The target is a thioesterase from Rhodobacterales.

Target sequence: MEVSDNISESPVEEVSKDWIDYNGHMNVAYYTFAFDRAIDFFLETKLGIGPTHVKNENQGPYSLQANYHYLQELKLGDKFNTKIFIIDADKKRIHLALEMLSFLSRAKVAICETVLINVDLNCRKSTEYPAWAQKKIFEYKNACHGLALPKEIGKPITLKK

Starting binder sequence: DRNRLIEAEDEVNNLRLVVTLRGNVATVYAQDLRTRRWTMYVFDVEYSDDGEDVDLTLDEVDPPSGGDFFDDPDFDEEAFLDLLRRLLRR

The two are predicted to dock like this:
């Protein structure tokens, strides 16, 4: 079944020795690192607002906040990749959901929910994305419409179940 | 077109490449097919008048600390750059 063929998936990554903490599992900082790499790849290859855009136009998306859910541990040599959804967007901001999946089992290993804002690096203030970028952002958001998002999206940090 | 996305393989270095080009800036995602480690490079691109020669100047590497492919003594830099020049020709 190919219901979401147009949903971006990051390149497959493999947990390396440098990513392992003293307990033999992937350090939480490297989950953040892997999510950031997936976001950058997506921004560049699907939306055109990644590193090339930043260099050409001296503007680009900055992170405002992020929530992380760590659902399964990853060990040395484990492979994974990340699916990326646009939950919502306006002329300046993008609300993303990211689902990190074990490559072999497709089990959810972690979830990131984040908001990006476009910043003009010359004046260091938020600004609207260019019209062509807004179009790509809304087209991808529309492609995500109606898809089941990870259940962790929108959940506050709490001890309550 | 001025916005190109190219998928390729560097068989000499055993890398999968995703290359984007807009204007005179190219971004290269290079992934080692054995280790799955990958690095992003940003290049400035200059063309000869006839468009047949491409000159690449490395501007950015991410991650920026050592351990990228250029630091590997077994990495064939000339093969890598020659492949990029062929991919980016007008």
């Amino acid at each position: 079944m190919e219901v979401s063929d147009n949903i971006s998936e990051s390149p497959v990554e493999e947990v390396s020795k440098d990513w392992i903490d003293y307990n033999g599992h992937m350090n939480v900082a490297y989950y953040t690192f892997a999510f950031d790499r997936a976001i950058d790849f997506f921004l560049e290859t699907k939306l055109g607002i990644g590193p090339t855009h930043v260099k050409n136009e001296n503007q680009g998306p900055y992170s405002l906040q992020a929530n992380y859910h760590y659902l399964q541990e990853l060990k040395l040599g484990d492979k994974f990749n990340t699916k990326i959804f646009i939950i919502d967007a306006d002329k300046k901001r993008i609300h993303l959901a990211l689902e990190m999946l074990s490559f072999l089992s497709r089990a959810k290993v972690a979830i990131c929910e984040t908001v990006l804002i476009n910043v003009d690096l010359n004046c260091r203030k938020s600004t609207e994305y260019p019209a062509w970028a807004q179009k790509k952002i809304f087209e991808y958001k529309n492609a995500c419409h109606g898809l089941a998002l990870p259940k962790e999206i929108g959940k506050p940090i709490t001890l309550k179940k | 077109d001025r916005n190109r996305l190219i998928e390729a393989e560097d068989e000499v270095n055993n890398l999968r490449l995703v290359v984007t080009l807009r204007g005179n800036v190219a971004t290269v995602y290079a992934q080692d097919l054995r280790t799955r480690r990958w690095t992003m490079y940003v290049f400035d691109v200059e063309y000869s008048d006839d468009g047949e020669d491409v000159d690449l100047t490395l501007d950015e590497v991410d991650p920026p600390s050592g351990g990228d492919f250029f630091d590997d003594p077994d990495f064939d830099e000339e093969a890598f750059l020659d492949l990029l020049r062929r991919l980016l020709r007008r």

Every structure and outcome described here is a computed prediction, and none rests on a binding measurement.

The first design carries V18L+R22H. Binder Val18 rests on target Phe41, while Arg22 lies against the target's His53 and Trp132, hydrogen-bonding to His53 and, through the backbone, to Asn56. The pair underperforms the starting design in silico by a wide margin. Leu18 still meets Phe41, but His22 settles on target Thr52 and Asn56, losing His53 and Trp132. The shorter reach may be costly, although the leucine could also contribute.

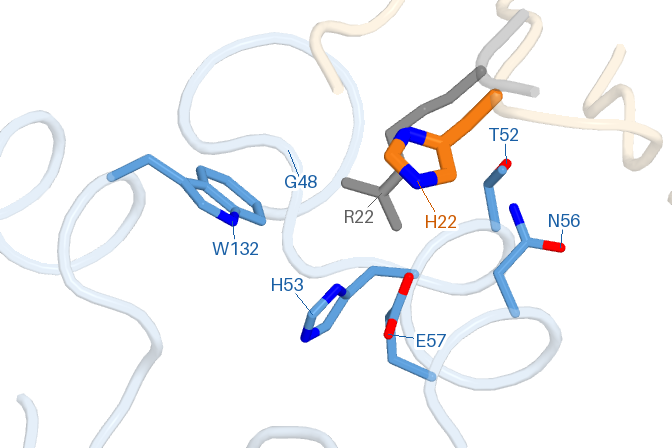
R22H beside Thr52, His53, Asn56 and Trp132, with the old side chain gray, the new one orange and target residues blue. Throughout, dashed lines are the polar contacts of just the one model drawn; the description keeps to bonds found in a majority of the models.

In Y29D+R36Q, binder Tyr29 starts out covering target Phe41 and Glu44 and bonding to the backbone of Asp40; Arg36 touches the target's Glu13 and Glu14, near the like-charged Lys79. This design underperforms severely in silico. No reliable complex emerges, plausibly because aspartate removes an aromatic ring and puts negative charge beside two acidic target residues.

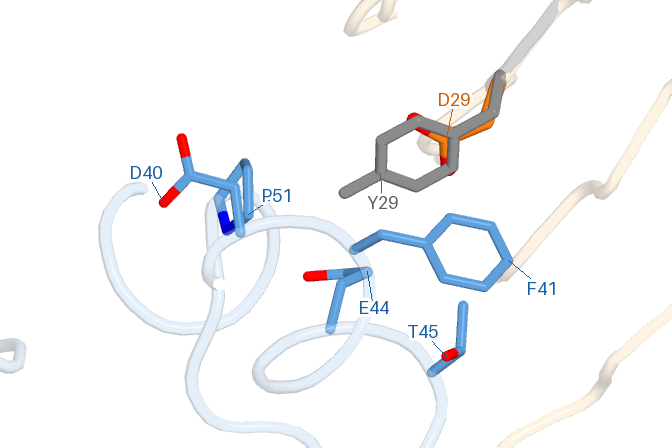
Y29D, overlaid on the earlier pose, with target Asp40, Phe41 and Glu44.

R22L+W38Q replaces Arg22 along with binder Trp38, which spreads over the target's Pro11, Glu13 and Arg37 and hydrogen-bonds to the latter two. In silico, the result underperforms. Both positions retain only backbone hydrogen bonds, suggesting that the smaller side chains leave useful surface uncovered.

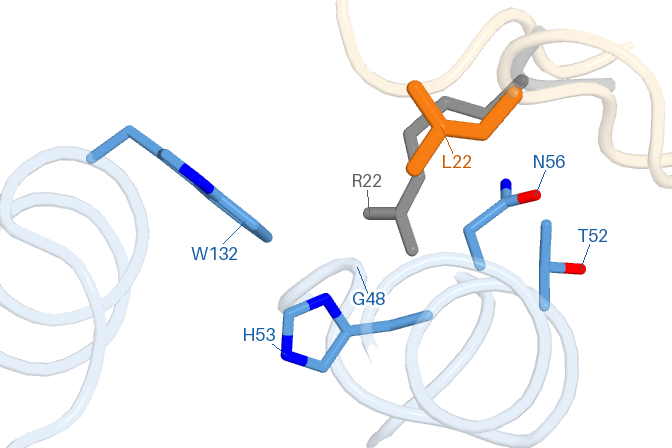
R22L with target Thr52, His53, Asn56 and Trp132.

Q31M+P63V alters binder Gln31, hydrogen-bonded to the backbone of target Val12, and Pro63, a loop residue on target Phe33. It underperforms the starting design in silico. Met31 exchanges the hydrogen bond for contact with target Pro11, Val63 only grazes Phe33, and binder Val18 leaves Phe41. These losses seem to outweigh new bonds to the target's Arg37 and Trp19.

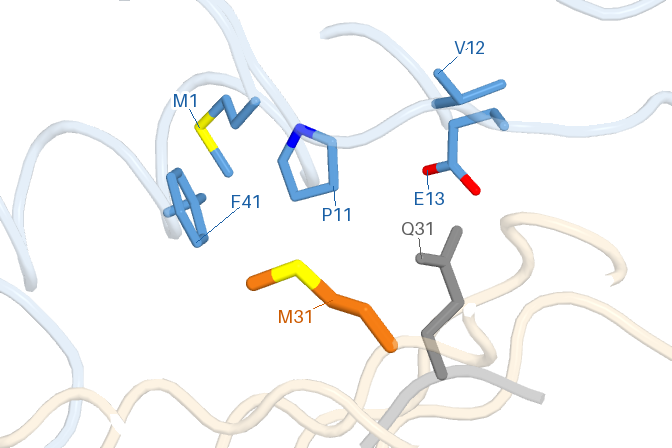
Q31M with target Pro11, Val12 and Glu13.

Next comes T27A+L83H. Binder Thr27 touches target Glu44 and hydrogen-bonds to Thr52, whereas the helical Leu83 has no lasting target contact. The design outperforms the start in silico and becomes the working design. Ala27 keeps the Glu44 contact without the hydrogen bond, and His83 stays off the interface. A smaller side chain might let the sheet sit more comfortably, but polar contacts are also lost elsewhere, and the contacts do not explain the gain.

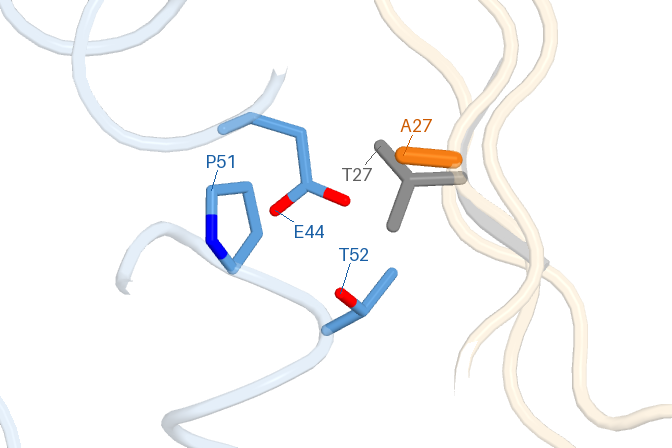
T27A with target Glu44, Pro51 and Thr52.

A26P+P63F changes binder Ala26, a strand residue that brushes target Thr52, and Pro63 on target Phe33. In silico it heavily underperforms the working design. Its placement on the target is uncertain. Proline lacks the amide hydrogen used in strand pairing and may disturb the sheet, or phenylalanine may crowd the loop.

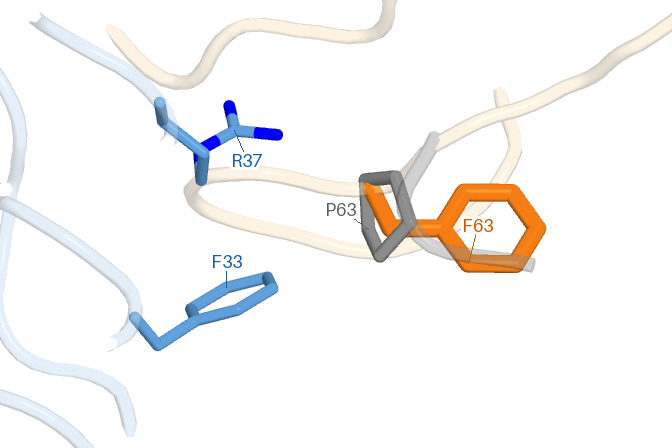
P63F, overlaid on the earlier pose, with target Phe33 and Arg37.

Three mutations arrive together in V25I+D62E+P63K. Binder Val25 sits against the target's Thr52, Lys55 and Asn56, Asp62 forms a salt bridge with target Arg37, and Pro63 meets Phe33. Performance in silico is essentially unchanged, so the working design stays. Ile25 keeps Thr52 and Lys55, Glu62 preserves the bridge, and Lys63 skims Phe33. New contacts with target Lys55 and Asp18 may offset the small losses.

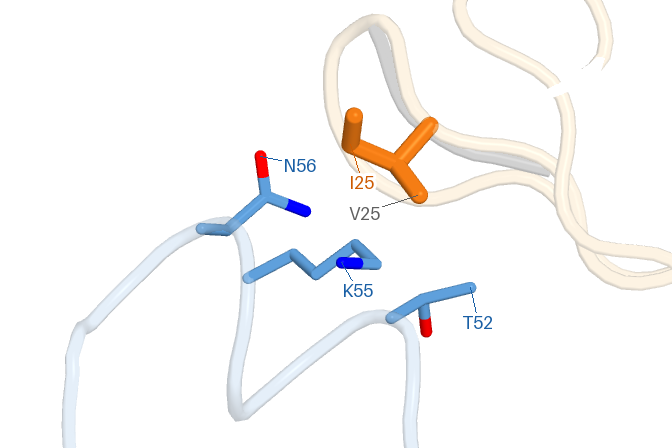
V25I with target Thr52, Lys55 and Asn56.

A26Y+Y29H+R36S involves binder Ala26, at the edge of target Thr52; Tyr29, on target Asp40, Phe41 and Glu44; and Arg36, now against target Val12, Lys79 and Phe103. The combination greatly underperforms in silico. Tyr26 adds no real contact, and Ser36 keeps only Val12. His29 still covers Phe41 and Glu44 but loses the hydrogen bond to Asp40, one plausible part of the cost.

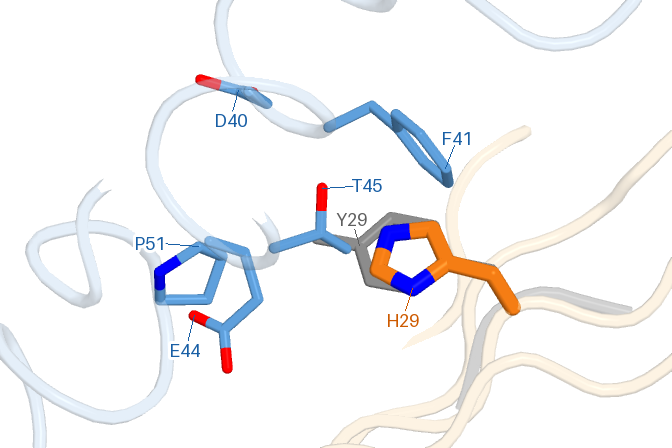
Y29H with target Asp40, Phe41 and Glu44.

In R22E+R37E+P63I, the outgoing binder residues are Arg22, now on target Gly48 and Thr52, Arg37, which grazes target Ser16, and Pro63 on target Phe33. A large in silico underperformance follows. Glu22 hydrogen-bonds to Thr52 but approaches target Glu57, binder Glu37 approaches target Glu14, and Ile63 hardly reaches Phe33. Repulsion from the two charge reversals is a likely cause.

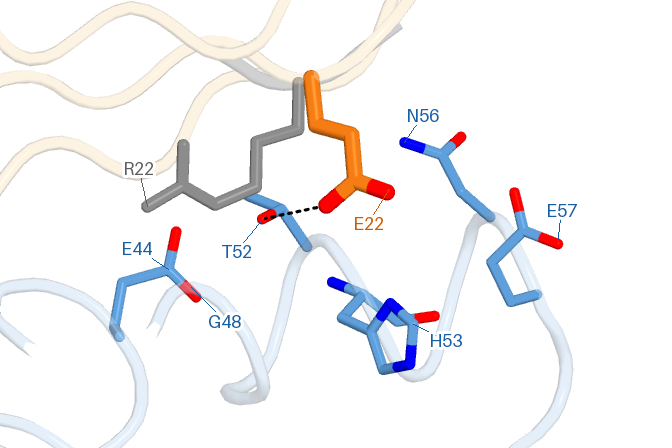
R22E with target Thr52, His53, Asn56 and Glu57.

R22Y+N24D+T35V again replaces Arg22, together with two binder loop residues in faint contact: Asn24 with target Asn56, and Thr35 with target Glu14 and Lys79. The design matches the working design in silico and is not carried forward. Tyr22 lies along the target's Thr52, Asn56 and Glu57 and hydrogen-bonds to Glu57, Asp24 remains peripheral, and Val35 finds target Val12. Position 22 apparently does not require positive charge.

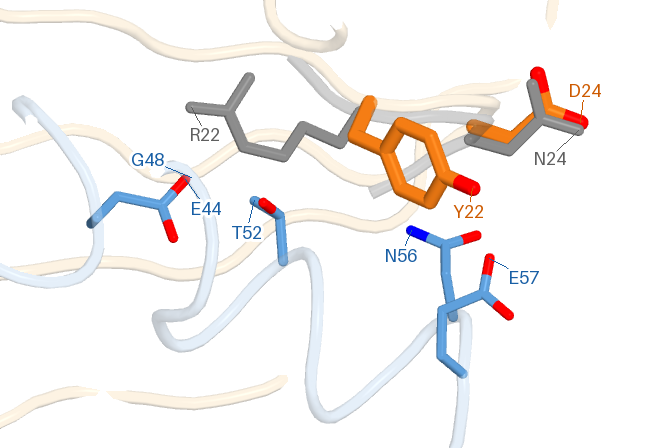
R22Y+N24D with target Thr52, Asn56 and Glu57.

M40R+D53E changes binder Met40, which leans on target Pro51, and Asp53, a loop residue away from the interface. Outperforming in silico, this becomes the new working design. Arg40 keeps Pro51 and adds a salt bridge to target Asp40, while binder Asp44 regains its bridge to target Lys55. Arginine's hydrocarbon stem and charged tip suit this mixed surface and probably explain the gain, though Glu53, still without target contact, is not tested separately.

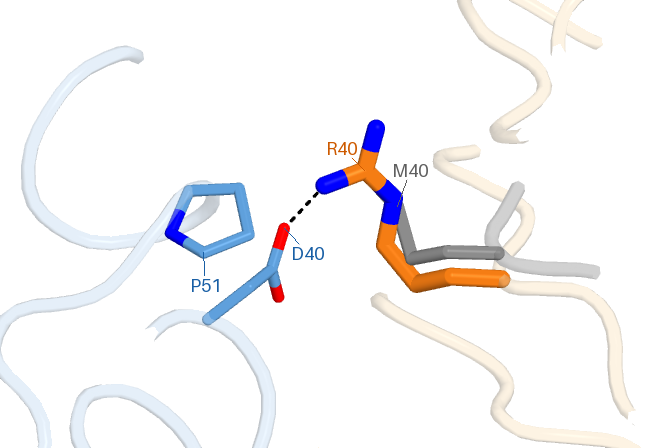
M40R with target Asp40 and Pro51.

With Y29E+D59S, the mutations fall on binder Tyr29, which spans the target's Asp40, Phe41, Glu44 and Thr45, and on Asp59, salt-bridged to target Lys55. The design underperforms sharply in silico. No dependable binding mode is predicted. Glutamate probably suits the acidic surroundings as poorly as aspartate, and serine cannot form the salt bridge.

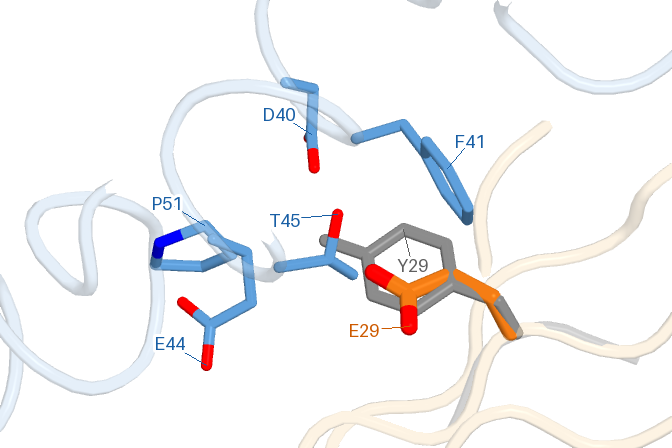
Y29E, overlaid on the earlier pose, with target Asp40, Phe41, Glu44 and Thr45.

V25N+Y29V pairs another replacement of that tyrosine with one of binder Val25, which contacts target Thr52, Lys55 and Asn56. In silico, it underperforms by far. The complex is again poorly defined. Valine is presumably too short to cover the tyrosine's site, and asparagine is less suited than valine to a strand.

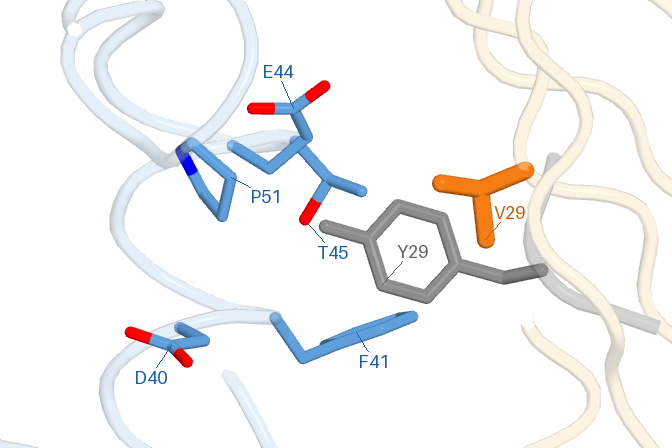
Y29V with target Asp40, Phe41, Glu44 and Thr45.

R22P+Y29F replaces binder Arg22, on target Thr52 and Asn56, and removes the hydroxyl from Tyr29, hydrogen-bonded to target Asp40. This design underperforms in silico. Pro22 keeps both contacts, and Phe29 retains target Phe41, Glu44 and Thr45 but loses the bond. The milder decline than with other position 29 variants suggests that the ring does much of the work; the remaining cost could come from the hydroxyl or the proline.

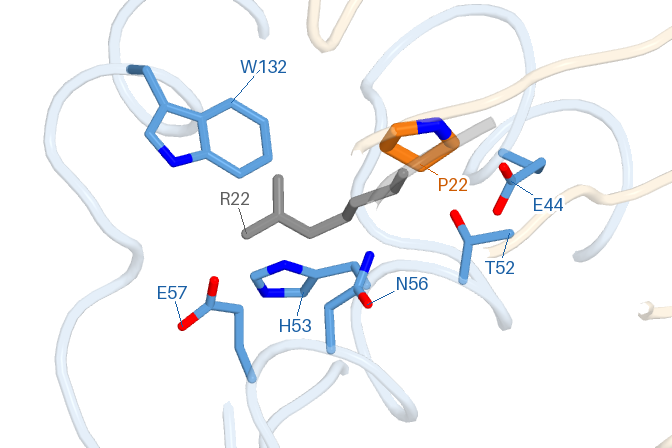
R22P with target Thr52, His53 and Asn56.

R2Y+D62E combines binder Arg2, which has no steady partner on the target, with Asp62, bonded to target Arg37 and close to Asp40. It neither outperforms nor underperforms in silico, leaving the working design in place. Tyr2 makes no lasting contact, and Glu62 loses Arg37 while staying near Asp40. That bridge seems dispensable, or is offset by gains such as a hydrogen bond from binder Trp38 to target Glu13.

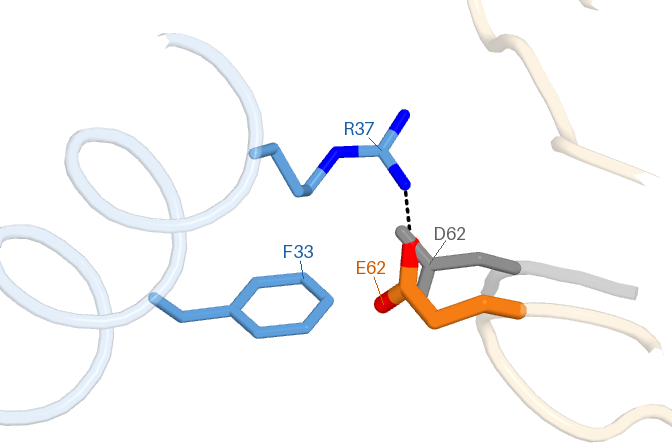
D62E with target Phe33 and Arg37.

In T39V+P63A+S65P, binder Thr39 and Ser65 begin without stable target contacts, and Pro63 only skims target Phe33 and Arg37. The design outperforms the working design in silico and replaces it. Val39 and Ala63 remain marginal, but Pro65 nestles against the target's Asp18, Trp19, Tyr30 and Phe33. Proline stacks well on aromatic rings and stiffens loops, making this the likeliest source of the gain, although no variant isolates it.

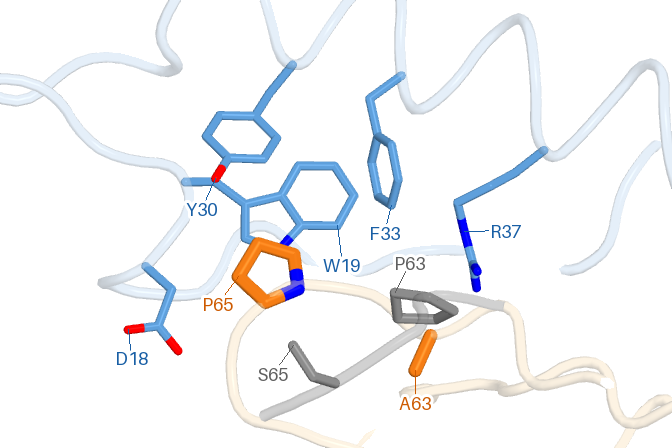
S65P+P63A, with the old binder overlaid on the new pose, beside target Asp18, Trp19, Tyr30, Phe33 and Arg37.

The best design overall carries T27A+T39V+M40R+D53E+P63A+S65P+L83H. It far outperforms the start in silico, with a confidently predicted interface.

Final binder sequence: DRNRLIEAEDEVNNLRLVVTLRGNVAAVYAQDLRTRRWVRYVFDVEYSDDGEEVDLTLDEVDAPPGGDFFDDPDFDEEAFLDHLRRLLRR

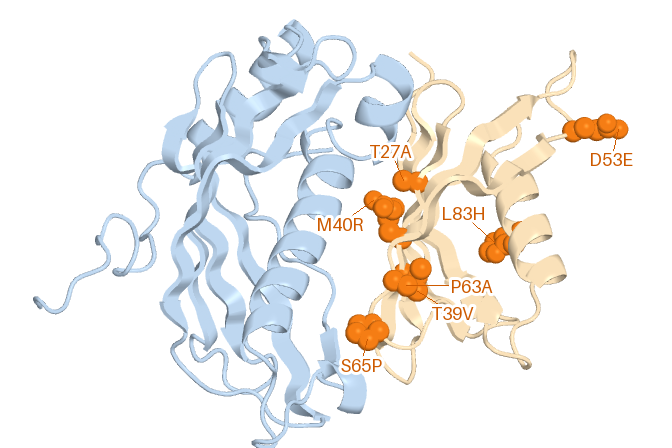
The final complex, with the target pale blue, the binder pale orange and the mutated side chains as orange spheres.

For this target, the predictions favor a sheet laid across the helical surface around its Asp40, Phe41 and Glu44. Binder position 29 is best served by tyrosine, offering a ring and a hydrogen-bond donor, with a small residue at 27 and arginine at 40 to reach target Asp40 and Pro51. Position 22 suits a long hydrogen-bonding side chain, arginine or tyrosine, and position 25 a branched hydrophobic one. The favored designs also keep Trp38 and Gln31 against target residues 11 to 13, keep Asp44 and Asp59 facing target Lys55, and place Pro65 on the aromatic patch of target Trp19, Tyr30 and Phe33.

Since the mutations always come in groups, the warnings are inferences too. The predictions disfavor acidic residues at binder positions 22, 29 and 37, shrinking the aromatic residues at 29 and 38, and proline within the contacting strands.